Q: My target ends in a distinctive glycine, the tip of a Gly-Gly tail. It is the molybdopterin synthase sulfur carrier subunit from Pseudomonadota, and the binder is a nanobody.

The target sequence: MIKVLFFASLRDKLGVSELAVSIDQLTAISHETSVEVLVKHLSSQNAQWGDILNSDASLLIAINQTMVESNTVIHDGDEVALFPPVTGG

The starting nanobody: EVQLVESGGGVVQPGGSLRLSCAASGFTISDYFMSWVRQAPGKGPEWVSSIDDFTGPTLYADSVKGRFTISRDNSKNTLYLQMNSLRPEDTALYYCAKEDFEQMVIVYSSQGTLVTVSS

Folding the sequences together gives this model.
């Protein structure tokens, strides 16, 4: 299982702080189980999640508390954290 | 009014240490996802570290992991960044940043505190 964590306003807008995704659910979408594939999977849950997760701004991503790019491969047992992008005030 | 005031920057030799502080007012720091962001001369903003508002894990950019430690003191409403083993590439303006729930972004202040690492 892959543990997905949502932080900051992303958690509040989605209404959940965490969920589990089996790696089999990701391989059904793509042979390469990247963070990009995970986000596509999560976005397909419903229209609201699609709107939040498919915004034009790139989400920040961490695997096991280390920041990564969206093309990074996820392995079974990984913890993937998602949170909003950074902007200047 | 929400304010974030950074301090603790300075000039330091490679391998040295600095502790940055971010005094917050107008909100309670422990209620928010808080971050440090830096901007080197001529570059865009780069996320450095975050601490979650509940009991949260600390998160670090790969370039600083093992060298920097984010923390907070809720009694002083202050966020900290302990920077050890500093390198010339850590030279930047450092900003603290607070989540903006309505816009779904993490917003850094315009002021910052300058860290210069040079021999």
């Amino acid at each position: 299982m892959i543990k997905v964590l949502f932080f900051a306003s992303l958690r509040d807008k989605l209404g959940v702080s965490e969920l589990a995704v089996s790696i089999d659910q990701l391989t059904a979408i793509s042979h390469e189980t990247s963070v990009e594939v995970l986000v596509k999977h999560l976005s397909s849950q419903n229209a609201q999640w699609g709107d939040i997760l498919n915004s034009d701004a790139s989400l920040l991503i961490a695997i096991n508390q280390t920041m990564v790019e969206s093309n990074t491969v996820i392995h079974d047992g990984d913890e993937v954290a998602l949170f909003p992008p950074v902007t200047g005030g | 009014e929400v304010q974030l005031v950074e301090s603790g920057g300075g000039v330091v030799q490679p391998g040295g240490s600095l502790r940055l502080s971010c005094a917050a007012s107008g909100f309670t720091i422990s209620d928010y996802f808080m971050s440090w962001v830096r901007q080197a001369p001529g570059k865009g903003p780069e996320w450095v570290s975050s601490i979650d508002d509940f009991t949260g894990p600390t998160l670090y950019a790969d370039s600083v992991k093992g060298r920097f430690t984010i923390s907070r003191d809720n009694s002083k409403n202050t966020l900290y960044l302990q920077m050890n083993s500093l390198r010339p590439e850590d030279t930047a303006l450092y900003y603290c940043a607070k989540e903006d729930f309505e816009q779904m972004v993490i917003v850094y202040s315009s002021q910052g505190t300058l860290v210069t690492v040079s021999s």

How should I read the results?

A: Every structure and outcome here is a computer prediction, and none is a measurement. Numbering runs sequentially along each chain, without an antibody scheme. Each step is compared with the parent sequence, the best design up to that point.

Q: What do D53E and P57Y do in the binder's CDR2 loop?

A: Predicted affinity increases, and both are carried forward. The model cannot place the starting nanobody reliably, but now E53 forms a salt bridge with target R11. Y57 lies against target L5, F7, Q65 and E79, and hydrogen-bonds to E79. The longer acid may reach the arginine more easily, and losing proline may free the backbone, but neither change can be credited alone.

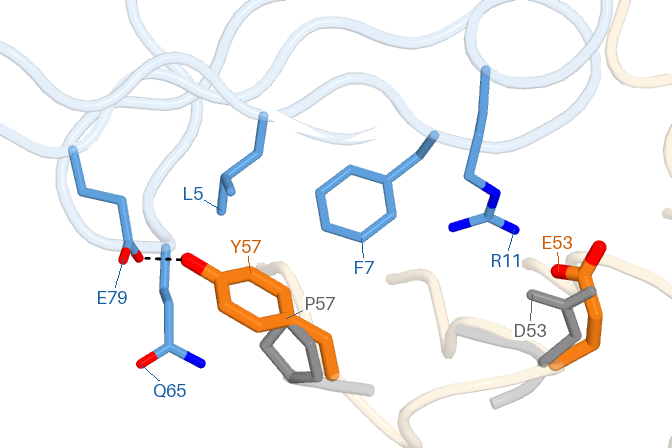
D53E and P57Y near target L5, F7, R11, Q65 and E79, with old side chains gray, new ones orange and target residues blue. The close-ups each come from a single predicted structure, whose polar contacts are dashed; the text goes by what most predictions agree on, which may be fewer bonds.

Q: What about D52Q, next door?

A: The design is less likely to bind, by the model. Binder D52 touches target F7 and pairs with the charge of R11, whereas the glutamine variant has no dependable placement. A longer, neutral amide cannot form that salt bridge, which may explain the loss. D52 stays.

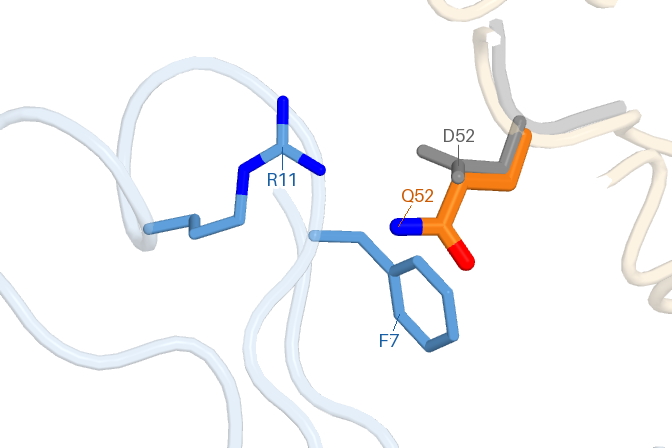
D52Q beside target F7 and R11.

Q: And I106L, in CDR3?

A: Predicted affinity is about level, so the parent sequence keeps isoleucine. I106 rests on target P84 and V86, while its backbone hydrogen-bonds to the backbone of P85 and T87 in the tail. Leucine preserves all this and also leans on P85. Main-chain pairing probably cares little which of these isomers it carries.

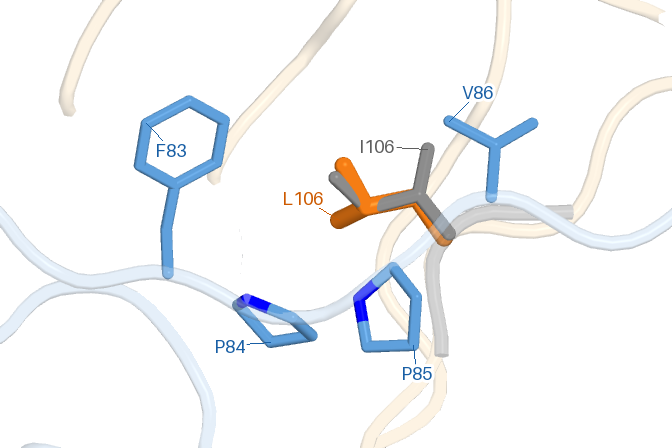
I106L with target F83, P84, P85 and V86.

Q: Suppose I106L comes with V107E?

A: The prediction hardly moves, and neither is kept. L106 holds the backbone pairing and touches the target from F83 to V86. Binder V107 only grazes target T87, G88 and G89; glutamate settles against T87, to no evident benefit.

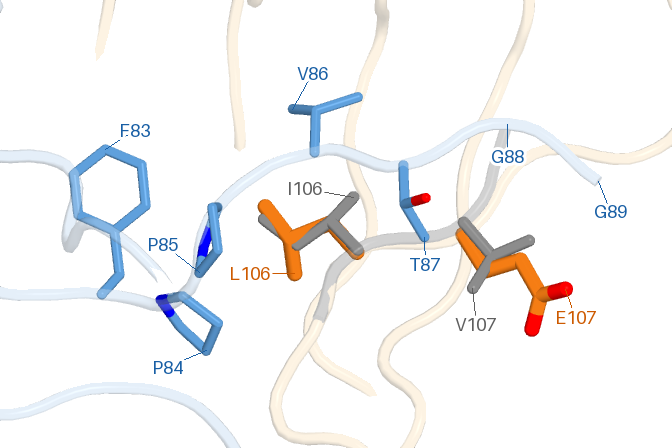
I106L and V107E along target F83 through G89.

Q: How does D52Y fare?

A: Predicted affinity decreases sharply. Aspartate's contacts with target F7 and R11 give way to a complex the model cannot settle on. An aromatic ring might seem a natural partner for F7, but tyrosine, like glutamine, removes the charge and adds bulk where a small acid appears to fit.

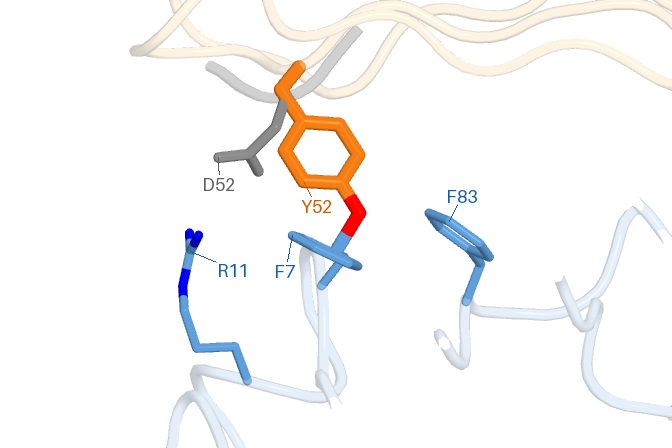
D52Y near target F7, R11 and F83.

Q: What happens with F33H, in CDR1?

A: Binding becomes less likely, by the model. Binder F33 covers a nonpolar patch made of target F7, A8 and F83, and with histidine the docking is uncertain. Histidine keeps a flat ring, but a smaller, more polar one that presumably suits this patch less well.

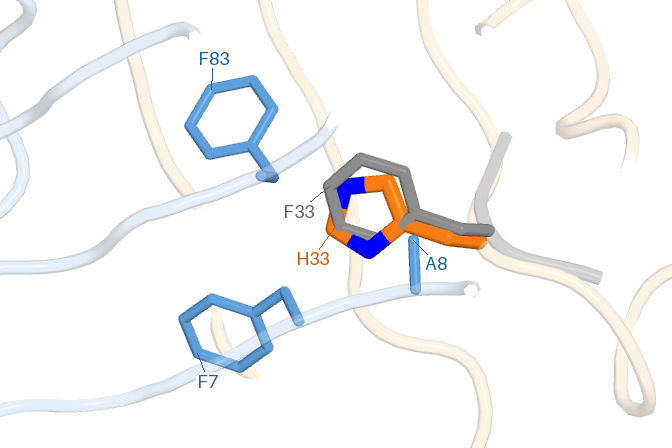
F33H with target F7, A8 and F83.

Q: What of F54I in CDR2, together with L59R in the strand that follows?

A: There is a large decrease in predicted affinity. In the parent sequence, F54 lies against target R11, and L59 sits among target F7, Q65 and F83. The variant has no trustworthy binding geometry. Burying a charge between phenylalanines could be costly, as could taking the ring away from R11, and this step cannot separate the two.

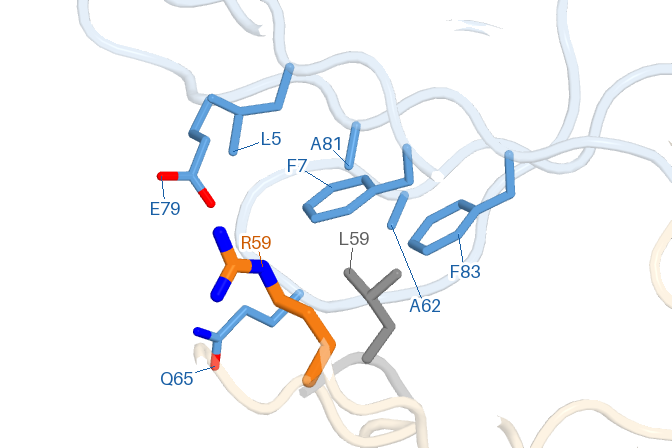
L59R amid target residues including F7, A62, Q65 and F83.

Q: And D52T with L59N?

A: By the model, this design is far less likely to bind. It yields no reliable complex to inspect. Threonine cannot replace the salt bridge to target R11, and asparagine puts a polar amide where leucine meets target F7 and F83. Either or both could be responsible.

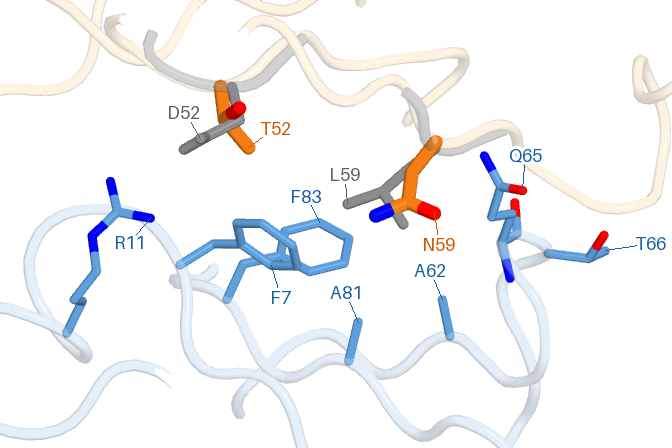
D52T and L59N, with the variant laid onto the earlier design's pose, near target F7, R11, Q65 and F83.

Q: What does Y57I do?

A: It increases predicted affinity, and I57 joins E53 in the parent sequence. Isoleucine keeps tyrosine's contacts with target F7 and Q65 but gives up L5 and E79, hydrogen bond included. That bond therefore looks dispensable. A compact, branched side chain may fit this spot better, though the contacts alone do not explain the gain.

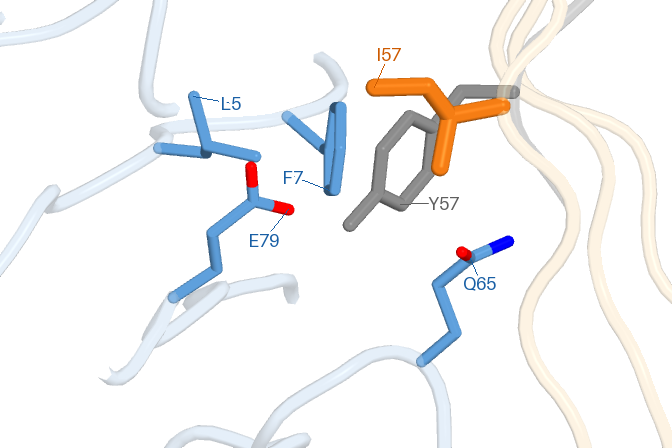
Y57I beside target L5, F7, Q65 and E79.

Q: How about L59I on that background?

A: The design is about as likely to bind as before, by the model, so L59 stays. Isoleucine retains target F7, Q65 and F83 and adds A62, while binder K65 comes to touch target T66. The site seems to accept either aliphatic shape, and extra contacts need not bring an advantage.

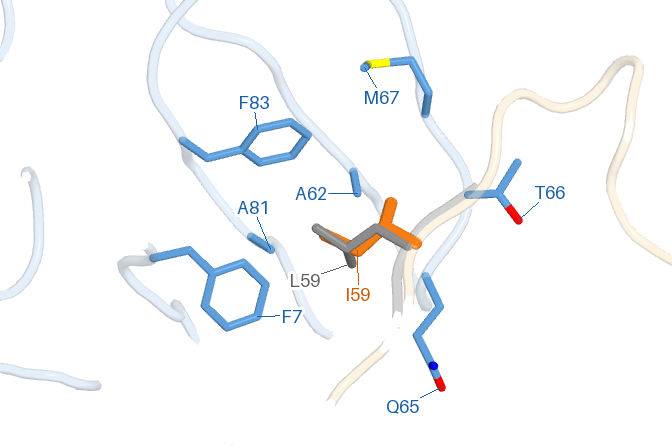
L59I among target residues including F7, A62, Q65, T66 and F83.

Q: What about F33K?

A: Predicted affinity decreases steeply. The ring that covers target F7, A8 and F83 is gone, and the model no longer places the nanobody with confidence. Lysine has a long hydrocarbon stem, but it lacks a flat face, and its charged tip is probably unwelcome on this patch.

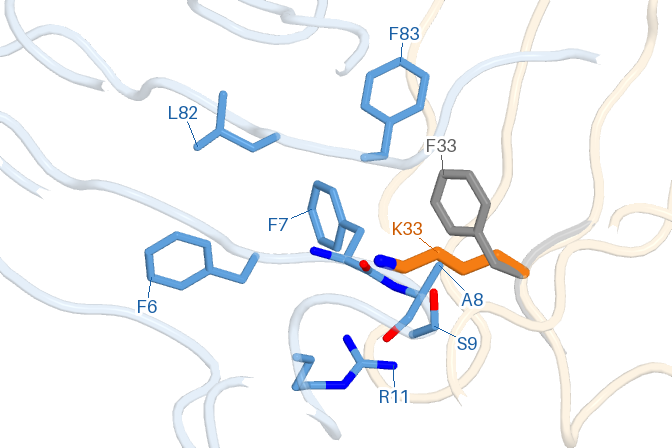
F33K, with the variant laid onto the earlier design's pose, near target F7, A8, S9, R11 and F83.

Q: What does I106L do now that the binder carries I57?

A: Predicted affinity is again essentially unchanged, and I106 remains. Leucine keeps the backbone bonds to target P85 and T87 and lies along P84, P85 and V86. Elsewhere, binder E99 gains a hydrogen bond to target S9 and packing against S9 and P84, without shifting the outcome.

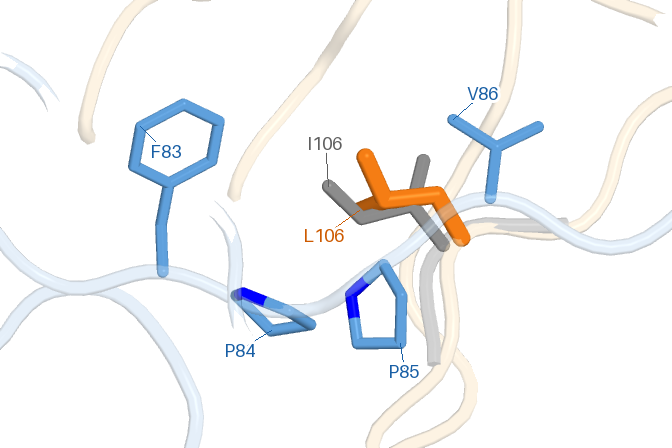
I106L beside target F83 through V86.

Q: And I106L combined with E53Y?

A: That pair decreases predicted affinity. L106 makes the same contacts as isoleucine, but Y53 only brushes target R11, where glutamate forms a salt bridge. Binder T58 also loses its backbone hydrogen bond to target Q65. Since I106L alone is neutral in this parent sequence, E53Y is the likely cause, plausibly through the lost charge pairing.

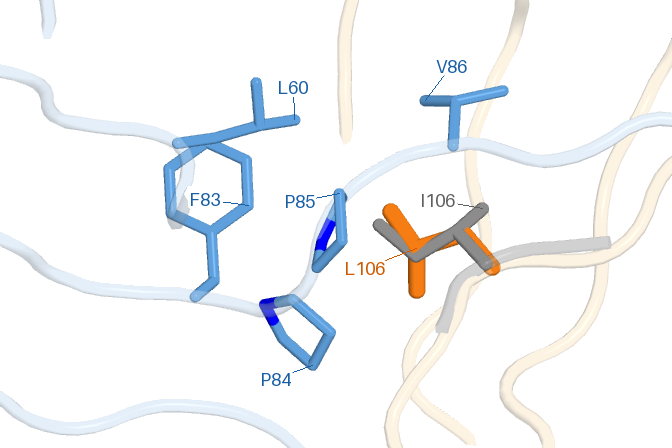
I106L with target L60 and F83 through V86.

Q: What comes of E99S, at the start of CDR3?

A: The model finds binding much less likely. Binder E99 touches target A8 and hydrogen-bonds to the backbone of S9, while the serine variant finds no convincing orientation. Serine is uncharged and probably too short to reach that backbone.

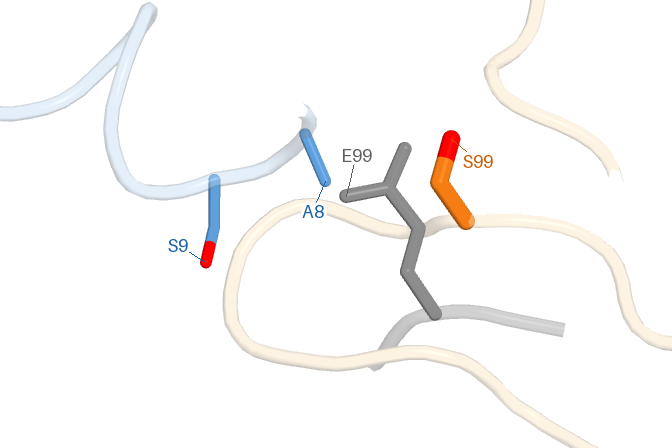
E99S beside target A8 and S9.

Q: And F101E, further along the loop?

A: Predicted affinity increases greatly, and the change enters the parent sequence. F101 lies against target S9 and D12, whereas glutamate keeps only S9. The new contacts appear elsewhere: binder F33 reaches target P84, binder D52 hydrogen-bonds to the backbone of target A8, and binder T55 meets target F7. Removing the bulky ring may let the nanobody seat more closely. Target K13 is nearby and might favor an acid, but no salt bridge to it is predicted.

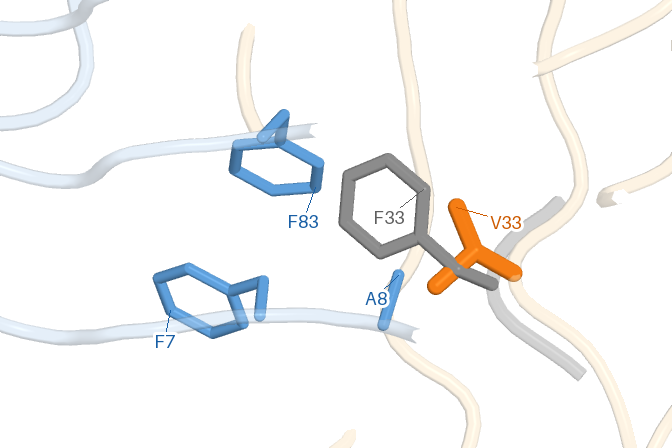
F33V with target F7, A8 and F83.

Q: Going back to the parent sequence from before F101E, what does F33V do, the step that falls between E99S and F101E?

A: It brings a large decrease in predicted affinity and is not kept. With valine the complex is poorly defined. Valine is nonpolar but probably too small to span target F7, A8 and F83, so hydrophobicity alone seems insufficient here.

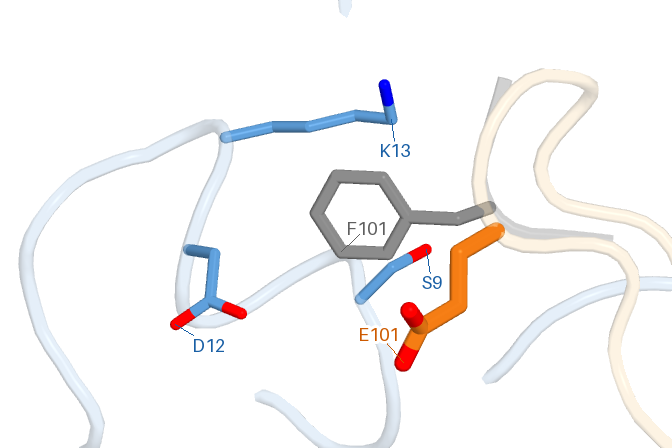
F101E near target S9, D12 and K13.

Q: With E101 in place, what do E99D and I106E do together?

A: They make binding far less likely, by the model, and neither is kept. D99 still hydrogen-bonds to target S9 but packs against A8 instead of S9 and P84. E106 retains the backbone pairing and its contact with target V86, yet loses the packing on P84 and P85. The contacts that arrive with F101E disappear, although binder K65 now touches target T66. A shorter acid at 99 or a charge against the prolines could each unseat the binder.

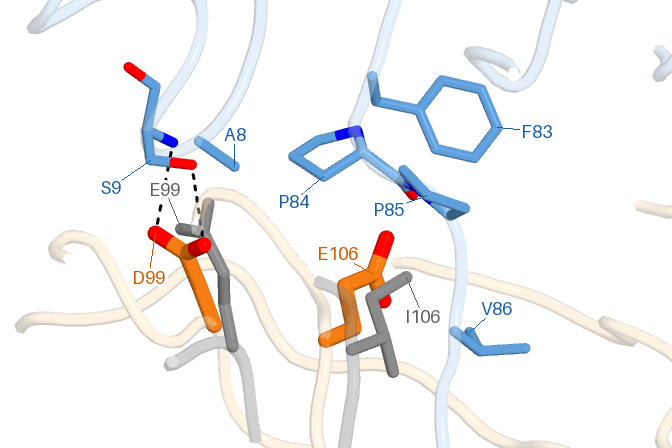
E99D and I106E with target A8, S9 and F83 through V86.

Q: Which design is best overall?

A: The one carrying D53E, P57I and F101E. Its predicted affinity is far above that of the start, and the model is confident of its interface.

Its sequence: EVQLVESGGGVVQPGGSLRLSCAASGFTISDYFMSWVRQAPGKGPEWVSSIDEFTGITLYADSVKGRFTISRDNSKNTLYLQMNSLRPEDTALYYCAKEDEEQMVIVYSSQGTLVTVSS

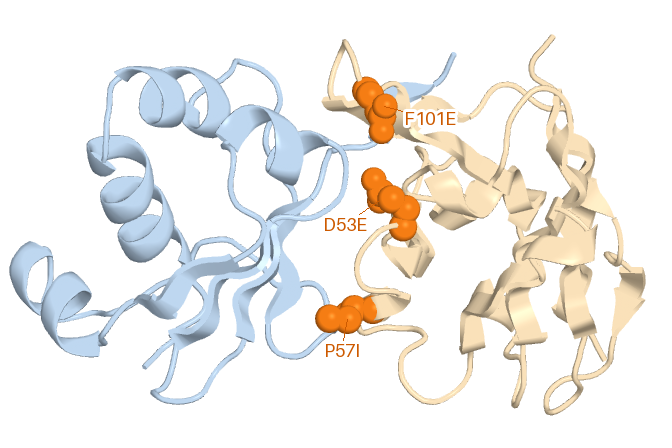
The whole final complex, with the target pale blue, the binder pale orange and side chains that differ from the start as orange spheres.

Q: What does this target want from a binder?

A: The predictions favor nonpolar cover around target F7 and F83: phenylalanine at binder position 33, isoleucine at 57, and leucine or isoleucine at 59. They favor acids facing target R11, namely binder D52 and E53, and a glutamate at 99 to reach target S9. Along the target's tail, they favor backbone pairing with isoleucine or leucine at binder position 106. At 101, glutamate does far better than phenylalanine.

They argue against removing the acids at 52, 53 or 99, and against a small, polar or charged residue at 33. Polar or charged residues at 59 and 106 also look risky, though that evidence comes only from paired changes.